# Tuning a nanobody against a halobacterial universal stress protein

The target is a universal stress protein from Halobacteria: MYRILVALDTDVARAESQASTIESLPGSTEDVTAVLTHVFQDNPDGRSVQQLDGVRHIADRFDEAGIDYEYYETSGEPAPELIEAATALDADMLCLSGRKQTPTGKVIFGSVTQSVILETDLPVVTVSPGE

The starting binder is a 120-residue nanobody: EVQLVESGGGVVQPGGSLRLSCAASGFTFSDYAMYWYRQAAGIERELIASIFYNRNTNYVDSVKGRFTISRDNSENTMYLQMNSLRAEDTGLYYCAAFPIRRRVDSNDYWGQGTLVTVSS

Co-folded model of the target and the binder:
């Protein structure tokens, strides 16, 4: 199985963009396991990863599409924790959502996404958070 | 047969400490994330802390710095060290095990709960 660490925050629209990307992959229903991952910087409401709205939404989509998935959660600083999680989960790829485009058409990344890209040897897929 | 058996609950004064234990059997411990939940009277259960097989943790903010979750993977046991207890920590504490990978034959497991009362 090809294991993709899907780094999810609490934003449902970003989660939907990541899910669409995974669903479009060749062999996504046969050869892919998506690891739905969240790094808690804080947790005021006492939530597990399974209880996050964006994560539940993706899990429902993947159930319907027949895509295998797992859950993972941890706490701390997002970039170093995601890199450690990729090792712990035997990930083959990371899927991140922190890509943006400036008015002049230049591509920029959020600080977490940029740090992960610079520090991992794994393939990284970045998605736009929509419009 | 799957069992989650909590122990260590009791009555304690504010500022005191308790250590809860959860002994697990009947399933592959490494396939499950382990959780402590708390239920106060008239309130839905809330996650207190979680711990994965690699010992990565997550806490509700209200207990950070006061509670420490741990797991002994060789003994199939999870712990919750509760320090600086407050009256609002009173409640029924549940051990739970949720499968990391959901399969047709996978189940969520819950213990019976152990009561913690913080009172003068």

The site centres on the target's strand from Y69 to S75 and the stretch from F40 to Q51, much of it loop. Helix residues between E81 and L89 lie alongside, and acidic side chains are plentiful. The nanobody meets this surface mainly with CDR2, helped by its other loops and framework. Numbering is sequential along each chain, not by an antibody scheme.

All structures and outcomes here come from computational prediction, not measurement. Each mutant is built from, and compared with, the best design so far, the incumbent.

## 1. N54L

Versus the starting design, the N54L mutant is predicted to be the stronger binder. In CDR2, asparagine hydrogen-bonds to target Y72, whereas leucine rests against target A88. That nonpolar pairing may outweigh the lost bond, though hydrogen bonds also rearrange elsewhere. N54L is kept.

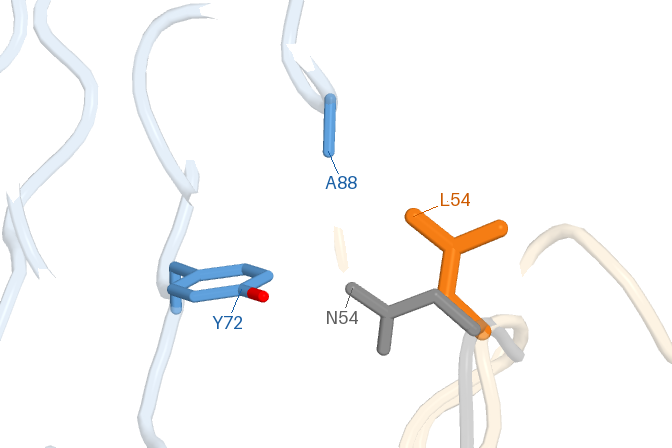
N54L with target Y72 and A88, showing the old side chain in gray, the new in orange and target residues in blue. Here and below, any dashes link polar atoms that lie close in one sampled model; the description keeps to bonds found in a majority of the models.

## 2. Y59F

The Y59F mutant is about level with the incumbent in predicted binding. Either ring only grazes target N43, so the hydroxyl at this CDR2 position appears to add little. The incumbent stays.

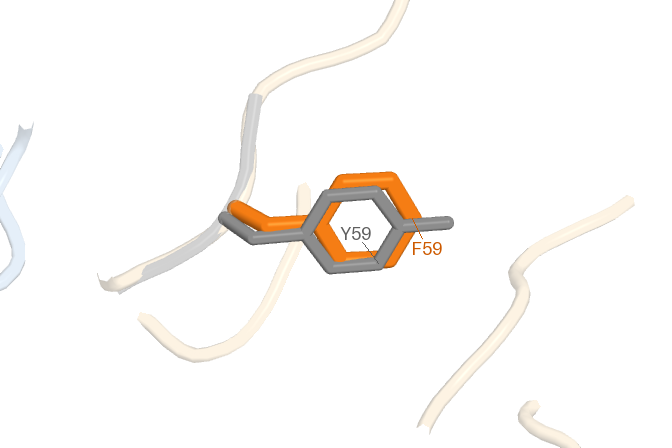
Y59F, with no target residue near enough to appear.

## 3. F52R and F98I

What F52R and F98I do together is sharply reduce predicted binding. In the incumbent, CDR2's F52 lies across target Y71, Y72 and E73, while CDR3's F98 leans on target Q50. The mutant has no reliable placement on the target. Losing flat aromatic surfaces is a plausible cause, but either mutation could be responsible.

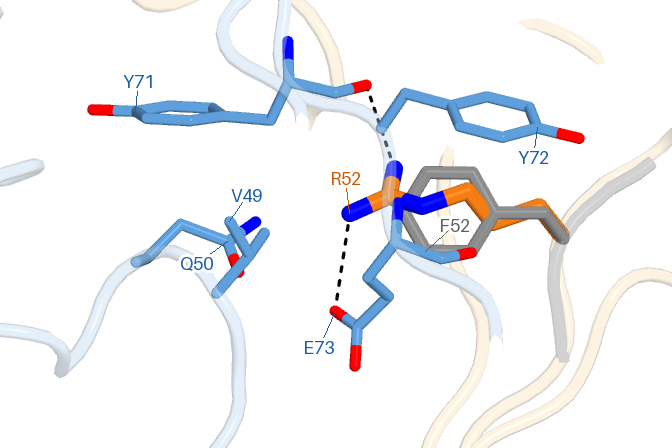
F52R with target V49, Q50, Y71, Y72 and E73.

## 4. Y35E and N58T

Versus the incumbent, the mutant with Y35E and N58T is expected to bind far more weakly. CDR1's Y35 sits against target S48, which glutamate hardly reaches. In CDR2, threonine preserves N58's contacts with target F40 and E73 but drops its hydrogen bonds to target N43 and the R47 backbone. Both the looser hold on that loop and an added negative charge at an acidic site could hurt.

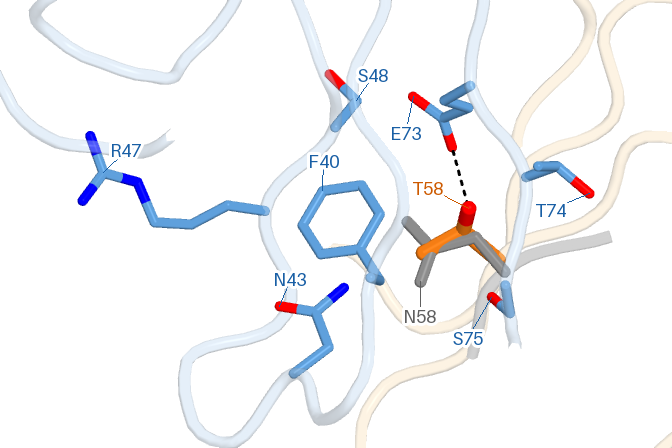
N58T among target residues including F40, N43, R47 and E73.

## 5. Y35N and Y59V

The mutant with Y35N and Y59V is modelled as a weaker binder than the incumbent. The shorter asparagine only brushes target S48, and position 59 stays on the fringe of target N43. Lost tyrosine packing at 35 is a reasonable suspect, although binder L54 also leaves target A88 and the mutations are not separated.

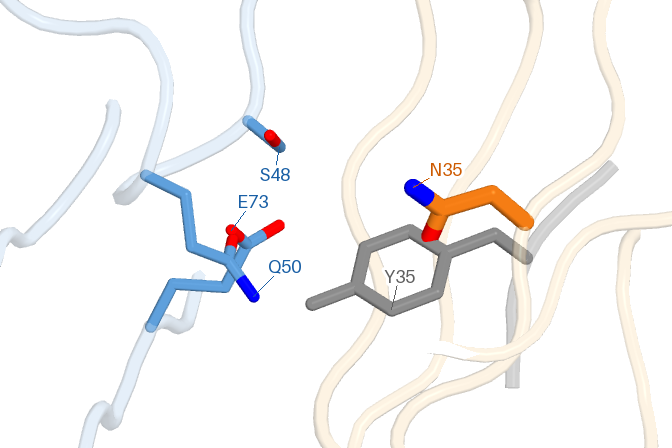
Y35N with target S48, Q50 and E73.

## 6. S50N and N56H

Together, S50N and N56H cut predicted binding steeply. In the incumbent's CDR2, S50 hydrogen-bonds to target E73, while N56 bonds to that residue's backbone and touches target Y72 and T74. Both replacements are larger and might crowd the strand, but the mutant's placement is too uncertain to tell.

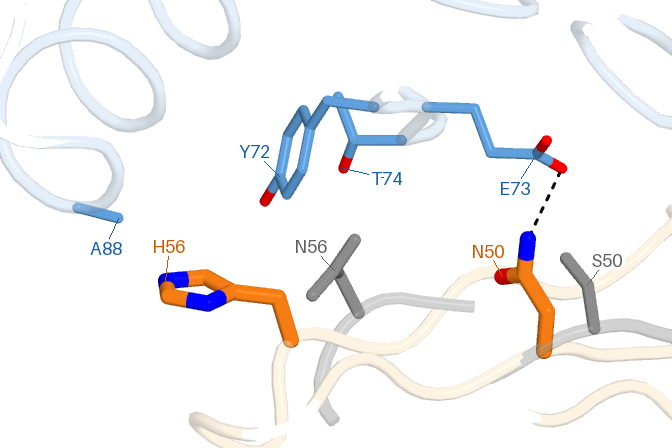
S50N and N56H with target Y72, E73, T74 and A88.

## 7. F52K and N56Y

Against the incumbent, the mutant with F52K and N56Y is predicted to be much the weaker binder. Both original residues lie on the target strand around Y72, and no dependable complex emerges without them. A charged chain again replaces the ring at 52, though the bulky tyrosine at 56 could also be at fault.

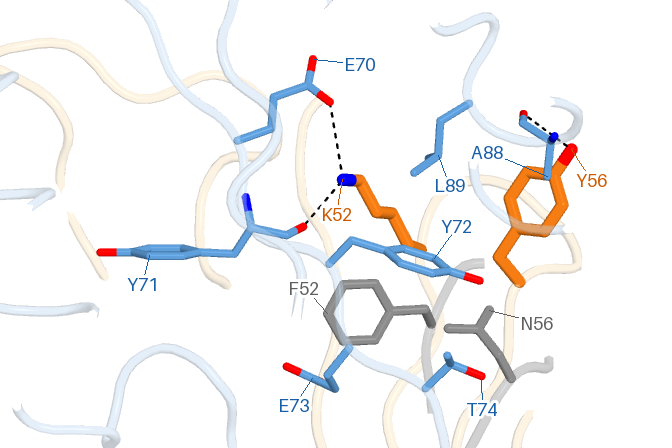
F52K and N56Y with target E70 through T74, A88 and L89.

## 8. N56V and N107Y

The mutant with N56V and N107Y is a stronger predicted binder than the incumbent. Valine gives up the hydrogen bond to target E73's backbone but still nestles against target Y72 and T74. Position 107, in CDR3, has no consistent target contact before or after.

Elsewhere, binder Y35 gains hydrogen bonds to target Q50 and E73. The binder loses L54's contact with target A88, I100's backbone bond to target Y71 and R101's salt bridge to target E70. Compact, strand-favoring valine may suit this spot, but the credit belongs to the pair, and both are kept.

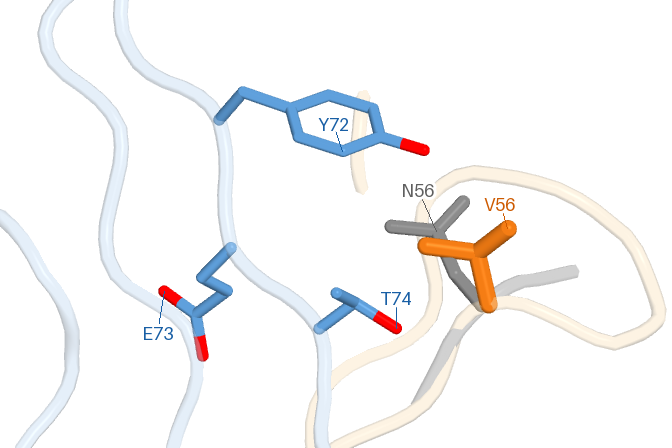
N56V with target Y72, E73 and T74.

## 9. Y59R

What Y59R does is greatly reduce modelled binding. Arginine, like tyrosine, merely skims target N43, so its own contacts don't explain the drop. Binder R55 gains salt bridges to target E81 and E84, while binder Y53 leaves target Y72 and binder V56 leaves target Y72 and T74. The effect may be indirect, through how CDR2 sits.

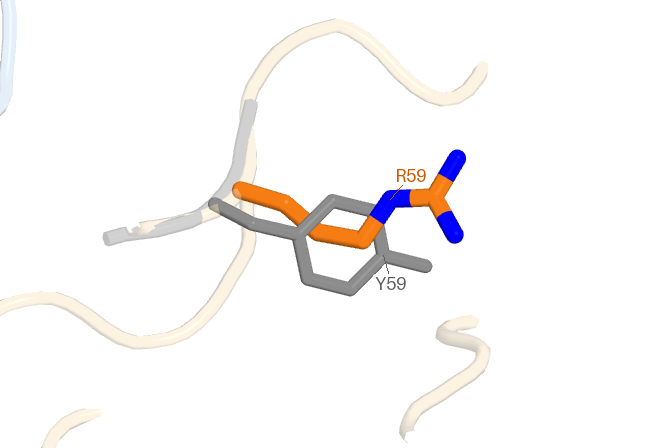
Y59R, with no target residue within drawing range.

## 10. N58K and R101Y

Versus the incumbent, the mutant with N58K and R101Y is computed to bind far more weakly. Binder N58 links target N43, R47 and E73 through hydrogen bonds, and CDR3's R101 now forms a salt bridge with target D90. The mutant cannot be placed with confidence. Lysine is long and cannot accept hydrogen bonds, so it may break the network at 58, though R101Y could contribute.

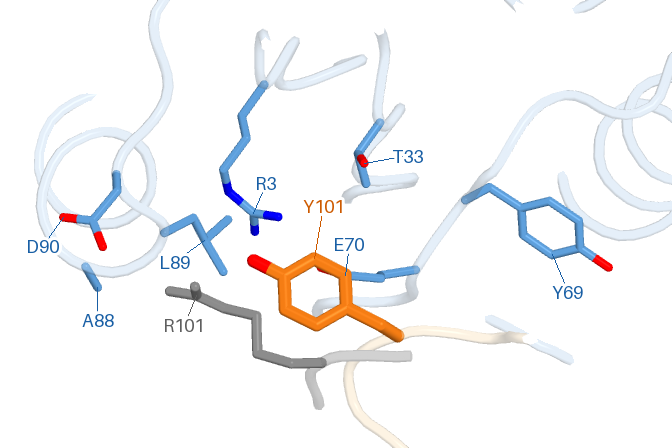
R101Y, laid onto the incumbent's pose, with target residues including R3, E70 and D90.

## 11. Y53F and Y59R

The mutant with Y53F and Y59R is predicted to bind more strongly than the incumbent. Without its hydroxyl, the CDR2 ring at 53 trades target Y72 for target L89, a natural partner for phenylalanine. Binder R59 still only grazes target N43, and binder V56 loses its packing. The framework gains contacts: Y37 with target S48, E46 with target G46, and the R45 backbone with target Q51.

Y59R alone fares badly on this same incumbent, so Y53F makes the difference when arginine is present. Whether it would help alone is untested. Both mutations are kept.

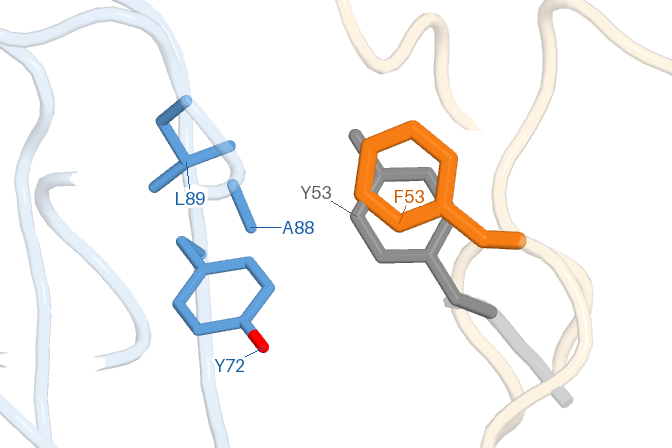
Y53F with target Y72, A88 and L89.

## 12. S50K and T57N

S50K and T57N together lower expected binding drastically. Binder S50 hydrogen-bonds to target E73, while binder T57 lies against target E73 and T74 and pairs its backbone with target S75. Lysine might seem a good match for glutamate, yet no trustworthy pose results. It may lack room, or asparagine may support the backbone pairing poorly.

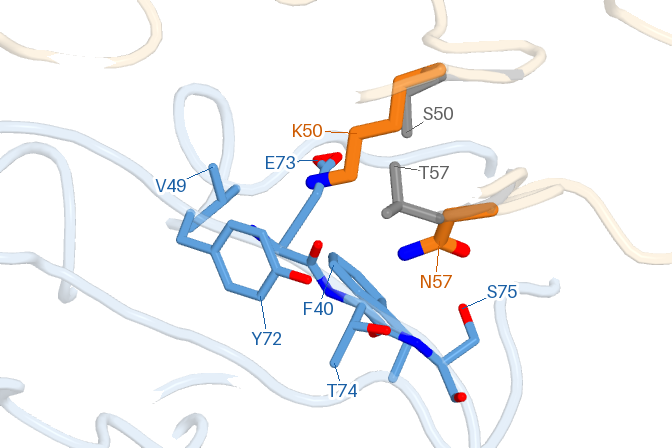
S50K and T57N, laid onto the incumbent's pose, with target F40, V49 and Y72 through S75.

## 13. R101E

Compared with the incumbent, the R101E mutant is a far weaker predicted binder. Arginine touches target R3, despite their like charges, and forms a salt bridge with target D90. Glutamate loses both contacts and scarcely meets target E70. Repulsion from the target's E70 and D90 is a likely explanation.

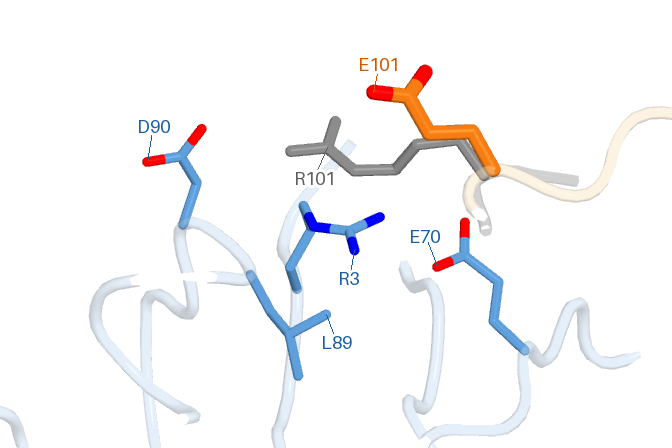
R101E with target R3, E70, L89 and D90.

## 14. R101Q

The R101Q mutant is essentially no different from the incumbent in modelled binding. Glutamine stays against target R3, shedding both the like-charge pairing and the salt bridge to target D90. The bridge therefore seems dispensable, which points to negative charge as glutamate's problem. The incumbent keeps R101.

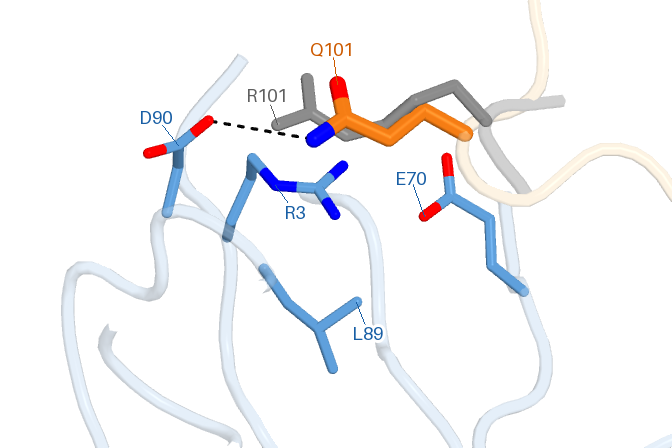
R101Q with target R3, E70, L89 and D90.

## 15. F52D and F98V

What F52D and F98V do is severely weaken predicted binding. The binder gives up the rings that cover target Y72, E73 and Q50, and its position becomes uncertain. Smaller side chains probably leave gaps, and aspartate would bring a negative charge near target E73.

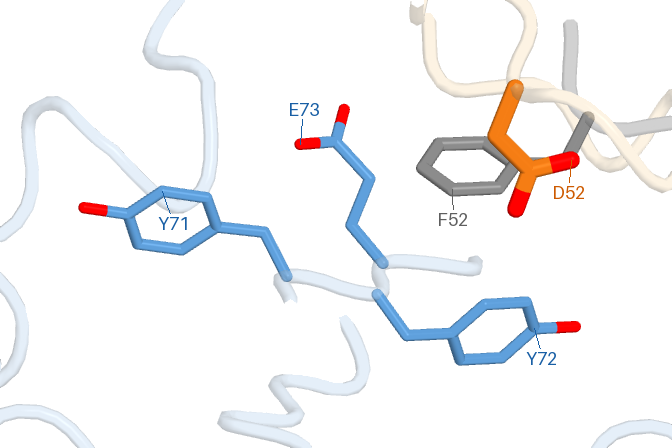
F52D with target Y71, Y72 and E73.

## 16. L54V and Y107P

Versus the incumbent, the mutant with L54V and Y107P is expected to bind much less well. Neither position holds a steady target contact in either design, yet the pose shifts. Binder F53 and T57 meet target Y72, while framework Y37 and R45 let go of target S48 and Q51. Proline or branched valine may reshape a loop, but direct contacts offer no explanation.

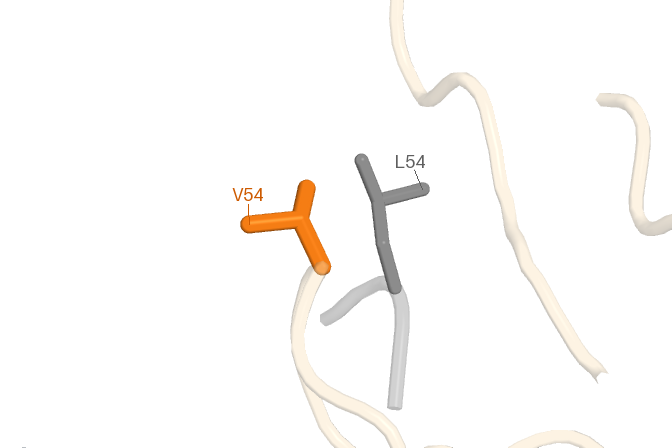
L54V, with no target residue close enough to show.

## 17. R55K and N58D

The mutant with R55K and N58D is a far weaker binder than the incumbent in the prediction. Binder R55 forms salt bridges with target E81 and E84, and binder N58 hydrogen-bonds to target N43, R47 and E73. The swaps look conservative, but no convincing complex forms. Aspartate lacks asparagine's hydrogen-bond donor and may repel target E73, while lysine may bridge the helix's glutamates less well.

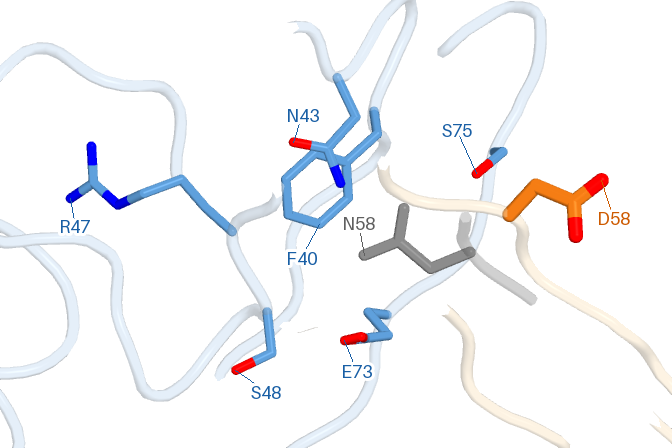
N58D, laid onto the incumbent's pose, with target residues including F40, N43, R47 and E73.

## 18. F53R and R59Y

F53R and R59Y together reduce computed binding by a wide margin. The ring's contact with target L89 gives way to an arginine hydrogen bond to target A88's backbone, while position 59 remains marginal to target N43. Lost nonpolar packing is a plausible cause, though the reversion at 59 may also matter. The incumbent stays.

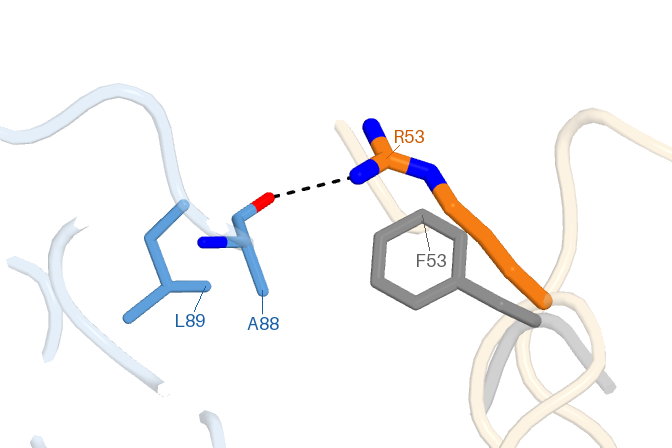
F53R with target A88 and L89.

## The final design

The best design is mutant 11, which carries Y53F, N54L, N56V, Y59R and N107Y: EVQLVESGGGVVQPGGSLRLSCAASGFTFSDYAMYWYRQAAGIERELIASIFFLRVTNRVDSVKGRFTISRDNSENTMYLQMNSLRAEDTGLYYCAAFPIRRRVDSYDYWGQGTLVTVSS

It is predicted to bind far better than the starting nanobody, with a confidently modelled interface.

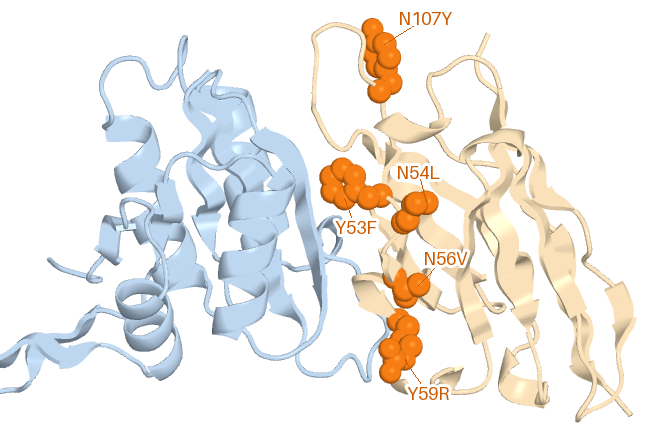
The final complex, with the target in pale blue, the binder in pale orange and side chains that differ from the start as orange spheres.

## What this target wants

The predictions favor a binder that surrounds target E73 with neutral hydrogen-bonding side chains: Y35, S50 and N58. Binder T57 pairs its backbone with target S75, while binder Y37, L47 and D61 hold the target loop from D42 to S48. Aromatic rings are favored at binder positions 52, 53 and 98, facing target Y72, L89 and Q50 respectively, and binder R55 complements the acidic helix. Much of this rests on paired mutations or contacts alone, so individual roles remain inferences.

The favored design also has leucine at 54, and valine at 56 together with tyrosine at 107, although none ends up in steady contact with the target. Binder position 101 accepts arginine or glutamine.

The predictions argue against glutamate at binder position 101, and against arginine at 59 while 53 is still tyrosine. They also disfavor the combinations that put a charge at 52 or 53, enlarge S50, replace Y35 or N58, or bring proline to 107.